Mutating a helical minibinder against bacterial ribosomal protein bL9

The starting design is an 84-residue minibinder that lays its second and third helices across strands and neighbouring loops of bL9, a protein of the bacterial large ribosomal subunit. All structures and binding effects described here are computed, and none has been measured.

Target sequence: MKVILRADITSLGQLGDIKEVAEGYARNYLIPRSLVLEATPGNMKLWEREKEKYEKHKEEKKKAARELAEKLEKISLTVPVKVGEGGKVFGSVTNAHIARGLEENGFKVEKHDILLSEPIKEIGAFTVEIRLHPEVNGALKIWVVEEKSDKE

Starting binder sequence: SELDEIRRQIRRLKRQVEREARDPKARKEMERLVRKMESLYRQVKEEEKGMSPKERREMEALLKRVMRSLFRRPRYLLREDRKQ

The two are predicted to dock like this:
């Protein structure tokens, strides 16, 4: 049975691909979940008309992500923290702290897109990867430094 | 230069740890902190040629700030410790 993909499906193909699949798989799983359309002549014509708009929007998002990645590589974020002996951080530096620091520097990045495997518990310099698009990552340099204790 | 001064301070701290650290646990921790500063110094030094004068001053200031924080209590090397 030929179907038109309505989404990117990792094991099957990309949005708009025409694939041959088992009829039971299509009828009992893919079609009920709106993941595909049956590849009839009418559905193919409808899909061709809408496909150009979707691809253009997808390309625009990817381009914006690349531009953002280039800007991120040019900055260094400073995250002030309270520290104890030997540069140990009271608490930790999390995705939320980095996201807030980025927002203060004019970068809107969601916390879950900041790829920090472990909270940072020491002062120093770190490189953190940020997912800006499924195909685009940016590298951010951060400096975790002791917070100034003076009020002014 | 300020990077040259920072390098000399790191080397001085390294020698102090080797000579004066009496407690094995304190010595090991201080050696770790010295290695951390050496790594940060190398990273900044490798990037030096690609930096504007402003960027270089900022990186030097960050290095000094980190070093001050790590070794704020230098008497770790001379501290009288309890037996383990």
């Amino acid at each position: 049975m030929k179907v038109i993909l309505r989404a990117d499906i990792t094991s099957l193909g990309q949005l708009g691909d025409i694939k041959e699949v088992a009829e039971g798989y299509a009828r009992n799983y893919l079609i009920p979940r709106s993941l595909v359309l049956e590849a009839t002549p009418g559905n193919m014509k409808l899909w061709e008309r809408e496909k150009e708009k979707y691809e253009k929007h997808k390309e625009e998002k990817k381009k914006a992500a690349r531009e953002l990645a280039e800007k991120l590589e040019k900055i260094s974020l400073t995250v002030p923290v309270k520290v104890g002996e030997g540069g140990k951080v009271f608490g930790s530096v999390t995705n939320a702290h980095i996201a807030r620091g980025l927002e203060e520097n004019g970068f809107k990045v969601e916390k879950h897109d900041i790829l920090l495997s472990e909270p940072i518990k020491e002062i120093g310099a770190f490189t953190v990867e940020i997912r800006l698009h499924p195909e685009v990552n940016g590298a951010l340099k951060i400096w975790v430094v002791e917070e100034k204790s003076d009020k002014e | 230069s300020e990077l040259d001064e920072i390098r000399r301070q790191i080397r001085r701290l390294k020698r102090q740890v080797e000579r004066e650290a009496r407690d094995p646990k304190a010595r090991k921790e201080m050696e770790r902190l010295v290695r951390k500063m050496e790594s940060l110094y190398r990273q900044v030094k490798e990037e030096e040629k690609g930096m504007s004068p402003k960027e270089r001053r900022e990186m030097e200031a960050l290095l000094k700030r980190v070093m001050r924080s790590l070794f704020r209590r230098p008497r770790y090397l001379l501290r009288e410790d309890r037996k383990q």

The binder's Val44, Met59, Leu62, Leu63 and Val66 gather around target Trp143, while its Val66 and Leu70 cover target Ile123. Salt bridges flank this hydrophobic patch, joining binder Arg32 and Lys36 to target Glu122, binder Glu47 to target Lys141, and binder Arg72 to target Glu146. Each step mutates the parent, meaning the best design so far.

Step 1 makes R72L and Y76Q in helix 3, where Arg72 pairs with target Glu146 and Tyr76 lies against target Glu85 and hydrogen-bonds to it. The predicted effect is positive, and the variant becomes the parent. Binder Leu72 and Arg73 now rest on target Gly86, while Gln76 only grazes that loop. A closer fit to the loop may offset the lost polar contacts, though neither mutation is tested alone.

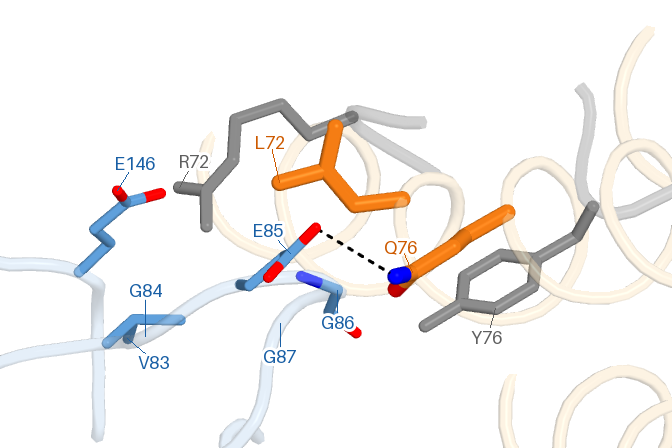
R72L and Y76Q beside target Val83 to Gly87 and Glu146, with old side chains gray, new ones orange and target residues blue. Each close-up shows one of several predicted models, with close polar atoms joined by dashes; the text follows the consensus of the predictions, so the two can differ.

Step 2 tries E48I on a helix 2 glutamate with no lasting target contact. Predicted binding is about the same, so the parent stays. Ile48 makes no lasting contact either, which probably explains why losing the charge matters little.

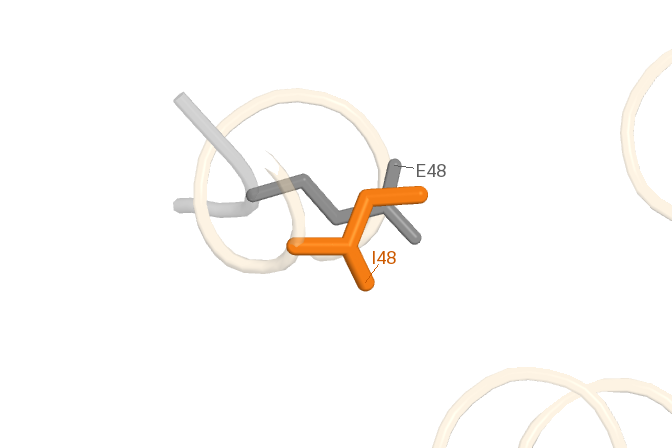
E48I, with no target residue near enough to draw.

Step 3 combines M59E and L72R, replacing the methionine on target Trp143 and the leucine on target Gly86. The modelled interaction gets stronger, and both mutations are carried forward. Glu59 still lies against Trp143 and adds a salt bridge to target Lys141, while Arg72 regains target Glu146. Glutamate plausibly fits because its methylenes can meet the ring while its carboxylate reaches the lysine, but either mutation could supply the gain.

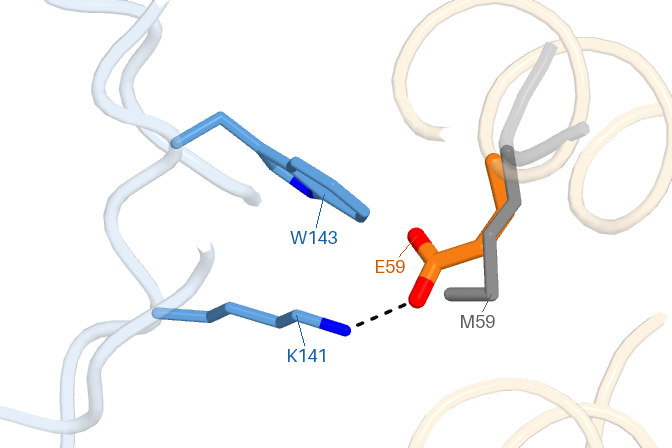
M59E with target Lys141 and Trp143.

Step 4 introduces K36R and R65H. Lys36 engages target Glu122 and the Ile123 backbone; Arg65 lies along target Val145 and Lys148 and hydrogen-bonds to the Glu146 backbone. The variant underperforms by a wide margin in silico and is dropped. Arg36 keeps the lysine's contacts and His65 loses only Lys148, but the binder shifts on the target. The new shapes may force that shift; the contacts alone do not explain so large a loss.

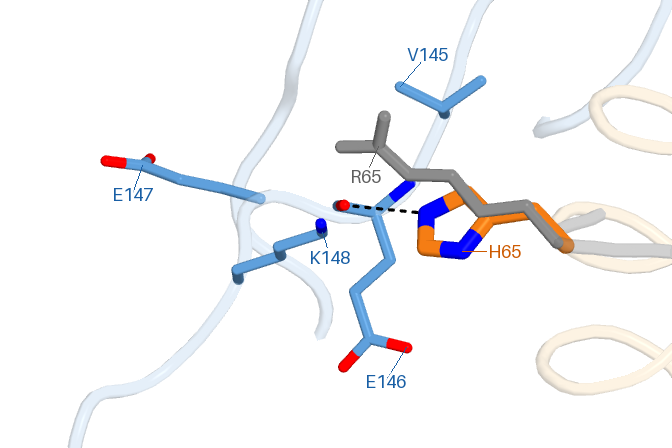
R65H with target Val145, Glu146, Glu147 and Lys148.

Step 5 pairs Q16R, away from the interface in helix 1, with Q43E, where the glutamine brushes target Ala125 and Lys141. The predicted effect is neutral, and neither is kept. Glu43 forms a salt bridge with Lys141, while binder Leu40 loses touch with Ala125. With binder glutamates already serving that lysine, another may add little.

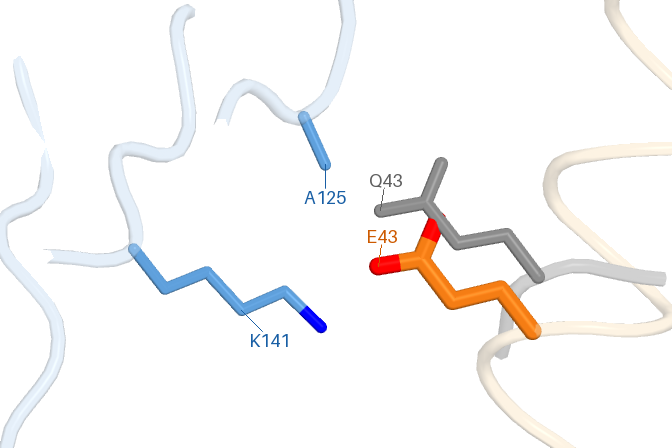
Q43E with target Ala125 and Lys141.

In step 6, R73L replaces an arginine resting on target Gly86. Expected affinity hardly moves, and the parent stands. Leucine rests on the same glycine, suggesting that this contact does not need a positive charge.

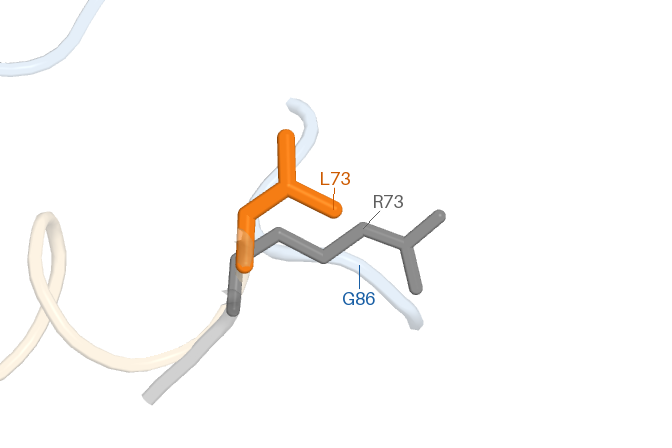
R73L with target Gly86.

Step 7 joins L33I to Q43E. Leu33 has no steady hold on the target, and Gln43 only skims target Ala125 and Lys141. The variant performs like the parent in silico and is set aside. Ile33 stays out of contact and Glu43 again pairs with Lys141, in a salt bridge that appears redundant.

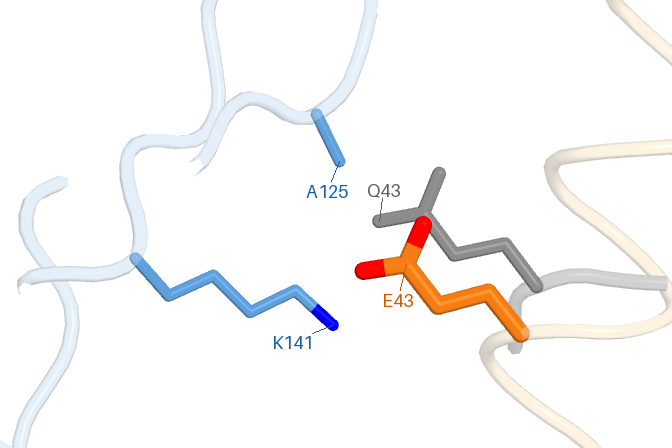
Q43E beside the target's Ala125 and Lys141.

Step 8 makes Q43E and S69A, changing the same lightly engaged glutamine and a serine that hydrogen-bonds to target Glu146. The pair is predicted to diminish binding and is discarded. Ala69 touches target Ile123 but has no hydroxyl to offer, and Glu43 now scarcely reaches target Lys141. Since the earlier Q43E variants are neutral, S69A is the likelier cause.

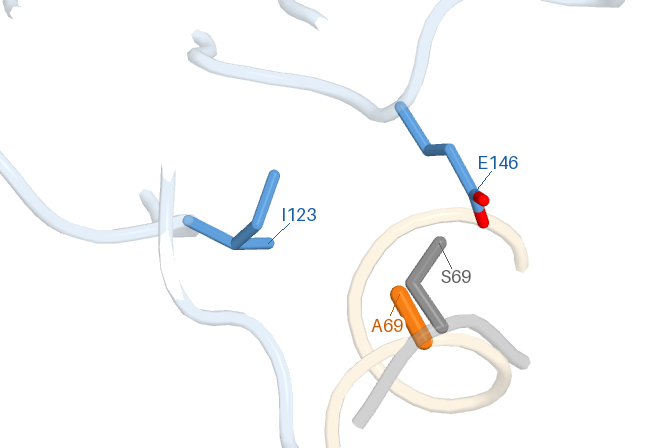
S69A with target Ile123 and Glu146.

Step 9 is S69T alone, again at the serine bonded to target Glu146. This mutation is expected to enhance affinity and enters the parent. Thr69 keeps the hydrogen bond and also nestles against target Val83, Ile123 and Glu146. Its extra methyl group probably fills a small hollow that serine leaves open.

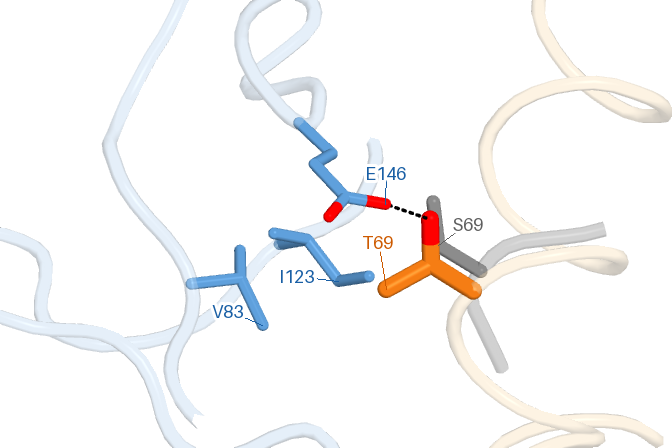
S69T with target Val83, Ile123 and Glu146.

Step 10 brings L63K and R65D. Leu63 sits against target Trp143, and Arg65 meets target Val145, Lys148 and the Glu146 backbone. The predicted effect is strongly negative, so the parent is retained. The variant cannot be placed reliably on the target, leaving its contacts unknown. Lysine may bring an unwelcome charge into the hydrophobic patch, and aspartate lacks arginine's reach and hydrogen-bond donors.

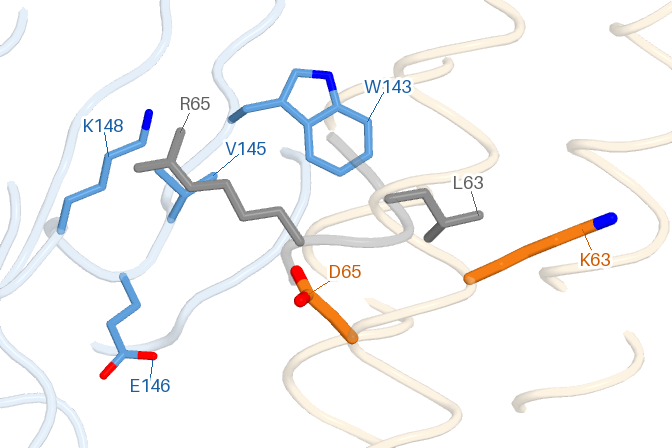
R65D and L63K laid onto the parent's pose, with target Trp143, Val145, Glu146 and Lys148.

Step 11 tests L62P and T69A, at the leucine on target Trp143 and the threonine among target Val83, Ile123 and Glu146. The modelled interaction gets weaker, and neither mutation is kept. Pro62 still touches Trp143, but Ala69 barely reaches Ile123 and Glu146. Despite some new contacts elsewhere, the vacated space, proline's tendency to disrupt a helix, or both could account for the loss.

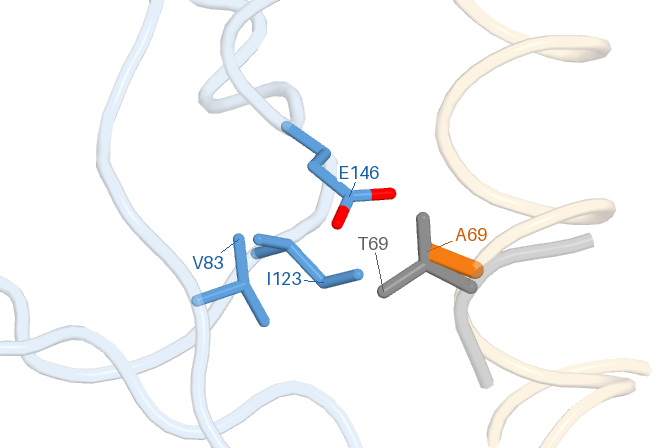
T69A with target Val83, Ile123 and Glu146.

Step 12 makes A26L and K36L in helix 2. Ala26 is off the interface, whereas Lys36 bonds to target Glu122 and the Ile123 backbone. Together they are expected to reduce affinity sharply, and the parent stays. Leu26 finds no stable contact, and Leu36 only grazes the lysine's former partners. Losing the amino group is the likely cause, and a salt bridge gained between binder Arg32 and Glu122 apparently cannot compensate.

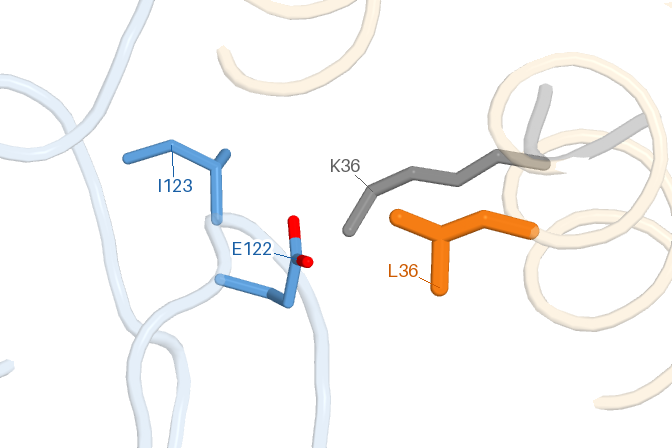
K36L with target Glu122 and Ile123.

Step 13 combines E59M and T69A. Glu59 contacts target Lys141 and Trp143, and Thr69 sits among target Val83, Ile123 and Glu146. The variant underperforms in silico and is dropped. Met59 keeps the tryptophan contact without the salt bridge, and Ala69 merely brushes Glu146. Either loss could matter, although every variant with Ala69 has fallen behind its parent.

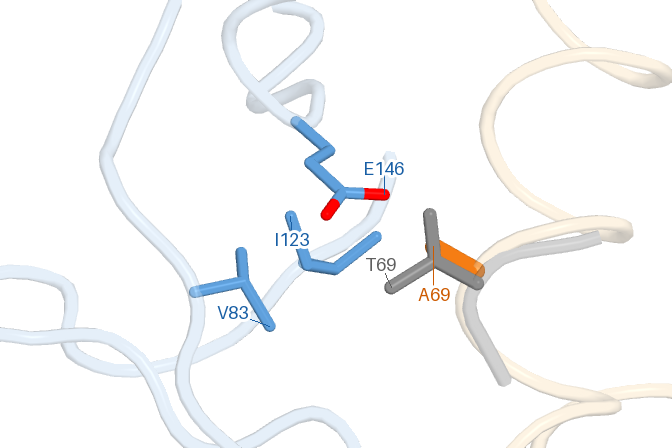
T69A beside the target's Val83, Ile123 and Glu146.

Step 14 applies L62I and V66A to residues that both touch target Trp143, with Val66 also covering target Ile123. Computed binding is essentially unchanged, and the parent remains. Ala66 keeps only Trp143, while Ile62 extends its contacts to target Thr78 and Val145, and binder Leu40 meets the tryptophan. The patch seems to tolerate some reshuffling of nonpolar bulk, though a gain and a loss could be cancelling.

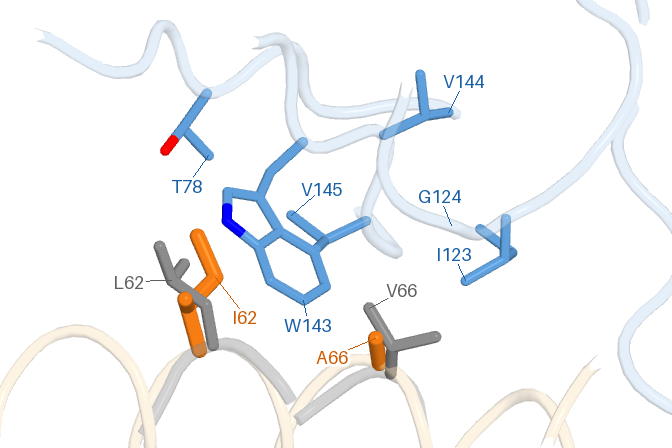
V66A and L62I with target Thr78, Ile123, Gly124 and Trp143 to Val145.

Step 15 makes P74V and Q76Y in helix 3, where Pro74 has no regular target contact and Gln76 skims target Gly86. The pair is predicted to boost binding and is carried forward. Tyr76 settles on Gly86, while Val74 remains off the interface. Binder Arg32, Val66 and Arg72 gain contacts with target Glu122, Gly124 and the Gly84 backbone, respectively, and binder Arg65 is no longer near the like-charged target Lys148. Removing proline may regularize the helix, and a flat ring suits exposed glycine backbone, but the two effects are not separated.

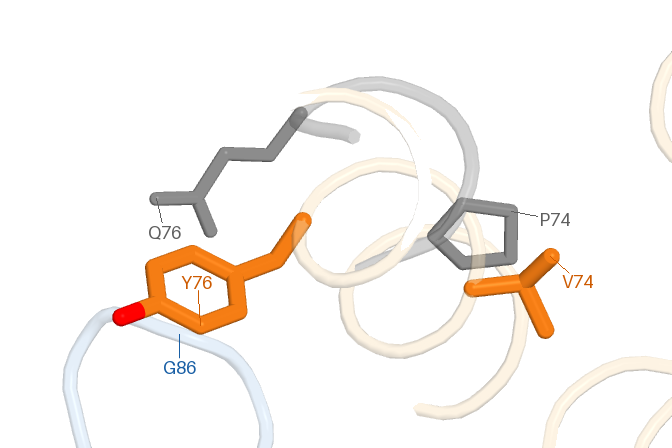
Q76Y and P74V with target Gly86.

Step 16 tries L40T and T69V. Leu40 covers target Ala125 and Trp143; Thr69 touches target Val83 and Ile123 and hydrogen-bonds to Glu146. The modelled interaction holds about level, and neither is adopted. Thr40 makes only glancing contact, while Val69 preserves threonine's packing without the hydrogen bond. This suggests that branched shape matters more than the hydroxyl at binder position 69.

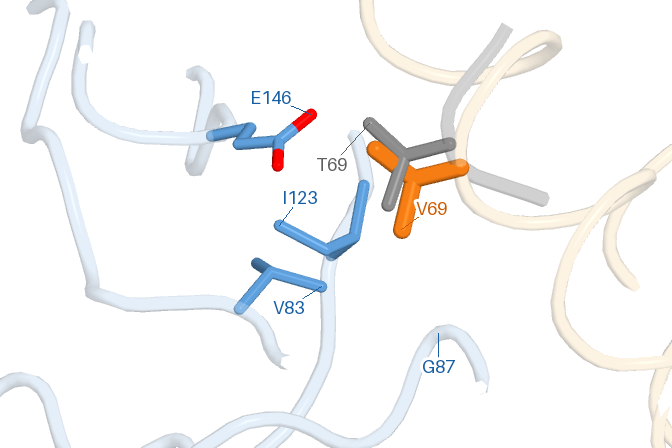
T69V with target Val83, Gly87, Ile123 and Glu146.

Step 17 couples Q16R, outside the interface, with E59Q, at the glutamate contacting target Lys141 and Trp143. No appreciable change in binding is predicted, so the parent stands. Gln59 stays on the ring and hydrogen-bonds to the lysine, while Arg16 remains out of contact. A neutral polar partner for Lys141 therefore seems sufficient here.

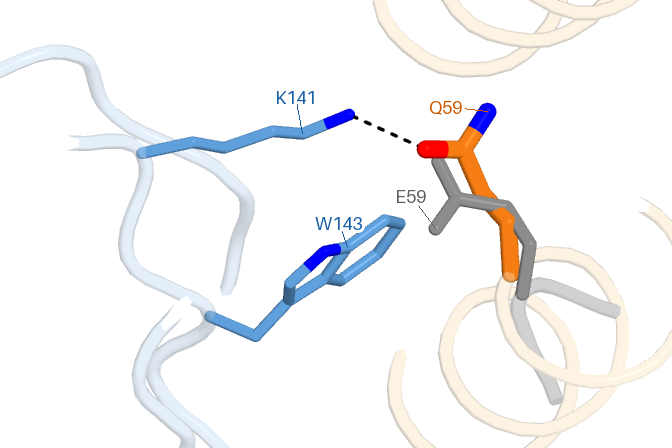
E59Q with target Lys141 and Trp143.

Step 18 makes Q43F and Y76F, where Gln43 brushes target Ala125 and Lys141 and Tyr76 rests on target Gly86. The variant roughly matches the parent in silico and is not kept. Phe43 leans on Lys141 to no evident benefit. Phe76 retains the Gly86 contact, implying that the tyrosine hydroxyl is dispensable.

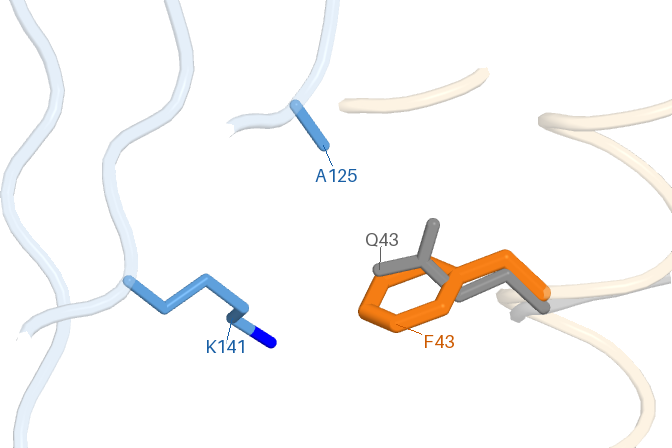
Q43F with target Ala125 and Lys141.

The best design overall comes from step 15 and far outperforms the start in silico, with a confidently modelled interface. Because both mutations of step 1 are later reversed, its net changes are just M59E, S69T and P74V.

Final binder sequence: SELDEIRRQIRRLKRQVEREARDPKARKEMERLVRKMESLYRQVKEEEKGMSPKERREEEALLKRVMRTLFRRVRYLLREDRKQ

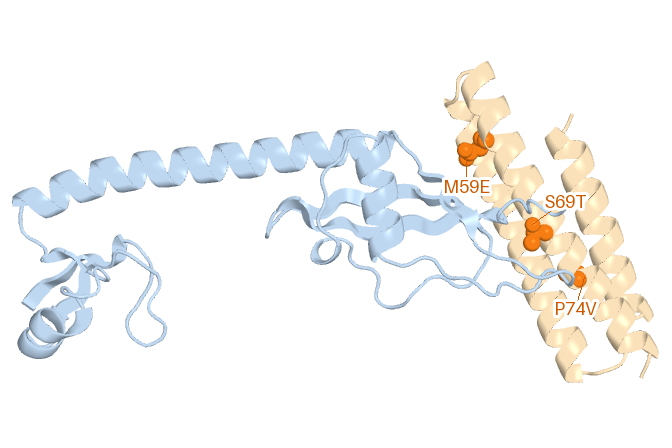
The final complex, with the target pale blue, the binder pale orange and side chains that differ from the start as orange spheres.

The predictions favor a binder that covers target Trp143 and Ile123 with nonpolar side chains, here at binder positions 44, 62, 63 and 66, with some latitude in size. They favor a small branched residue, threonine or valine, at binder position 69, between target Val83, Ile123 and Glu146. At binder position 59, glutamate or glutamine can touch target Trp143 while bonding to target Lys141. Around the rim, the favored design keeps Lys36 for target Glu122 and the Ile123 backbone, Arg65 along target Val145, and Arg72 for target Glu146. It also has an aromatic ring at binder position 76 over target Gly86, along with valine in place of proline at 74.

The predictions argue against alanine at binder position 69 and, on evidence from paired mutations only, against replacing binder Lys36 or Arg65, putting a charge at 63 or putting proline at 62. The mutations tried at binder positions 16, 33, 43, 48 and 73 bring no predicted gain, even when they add a salt bridge.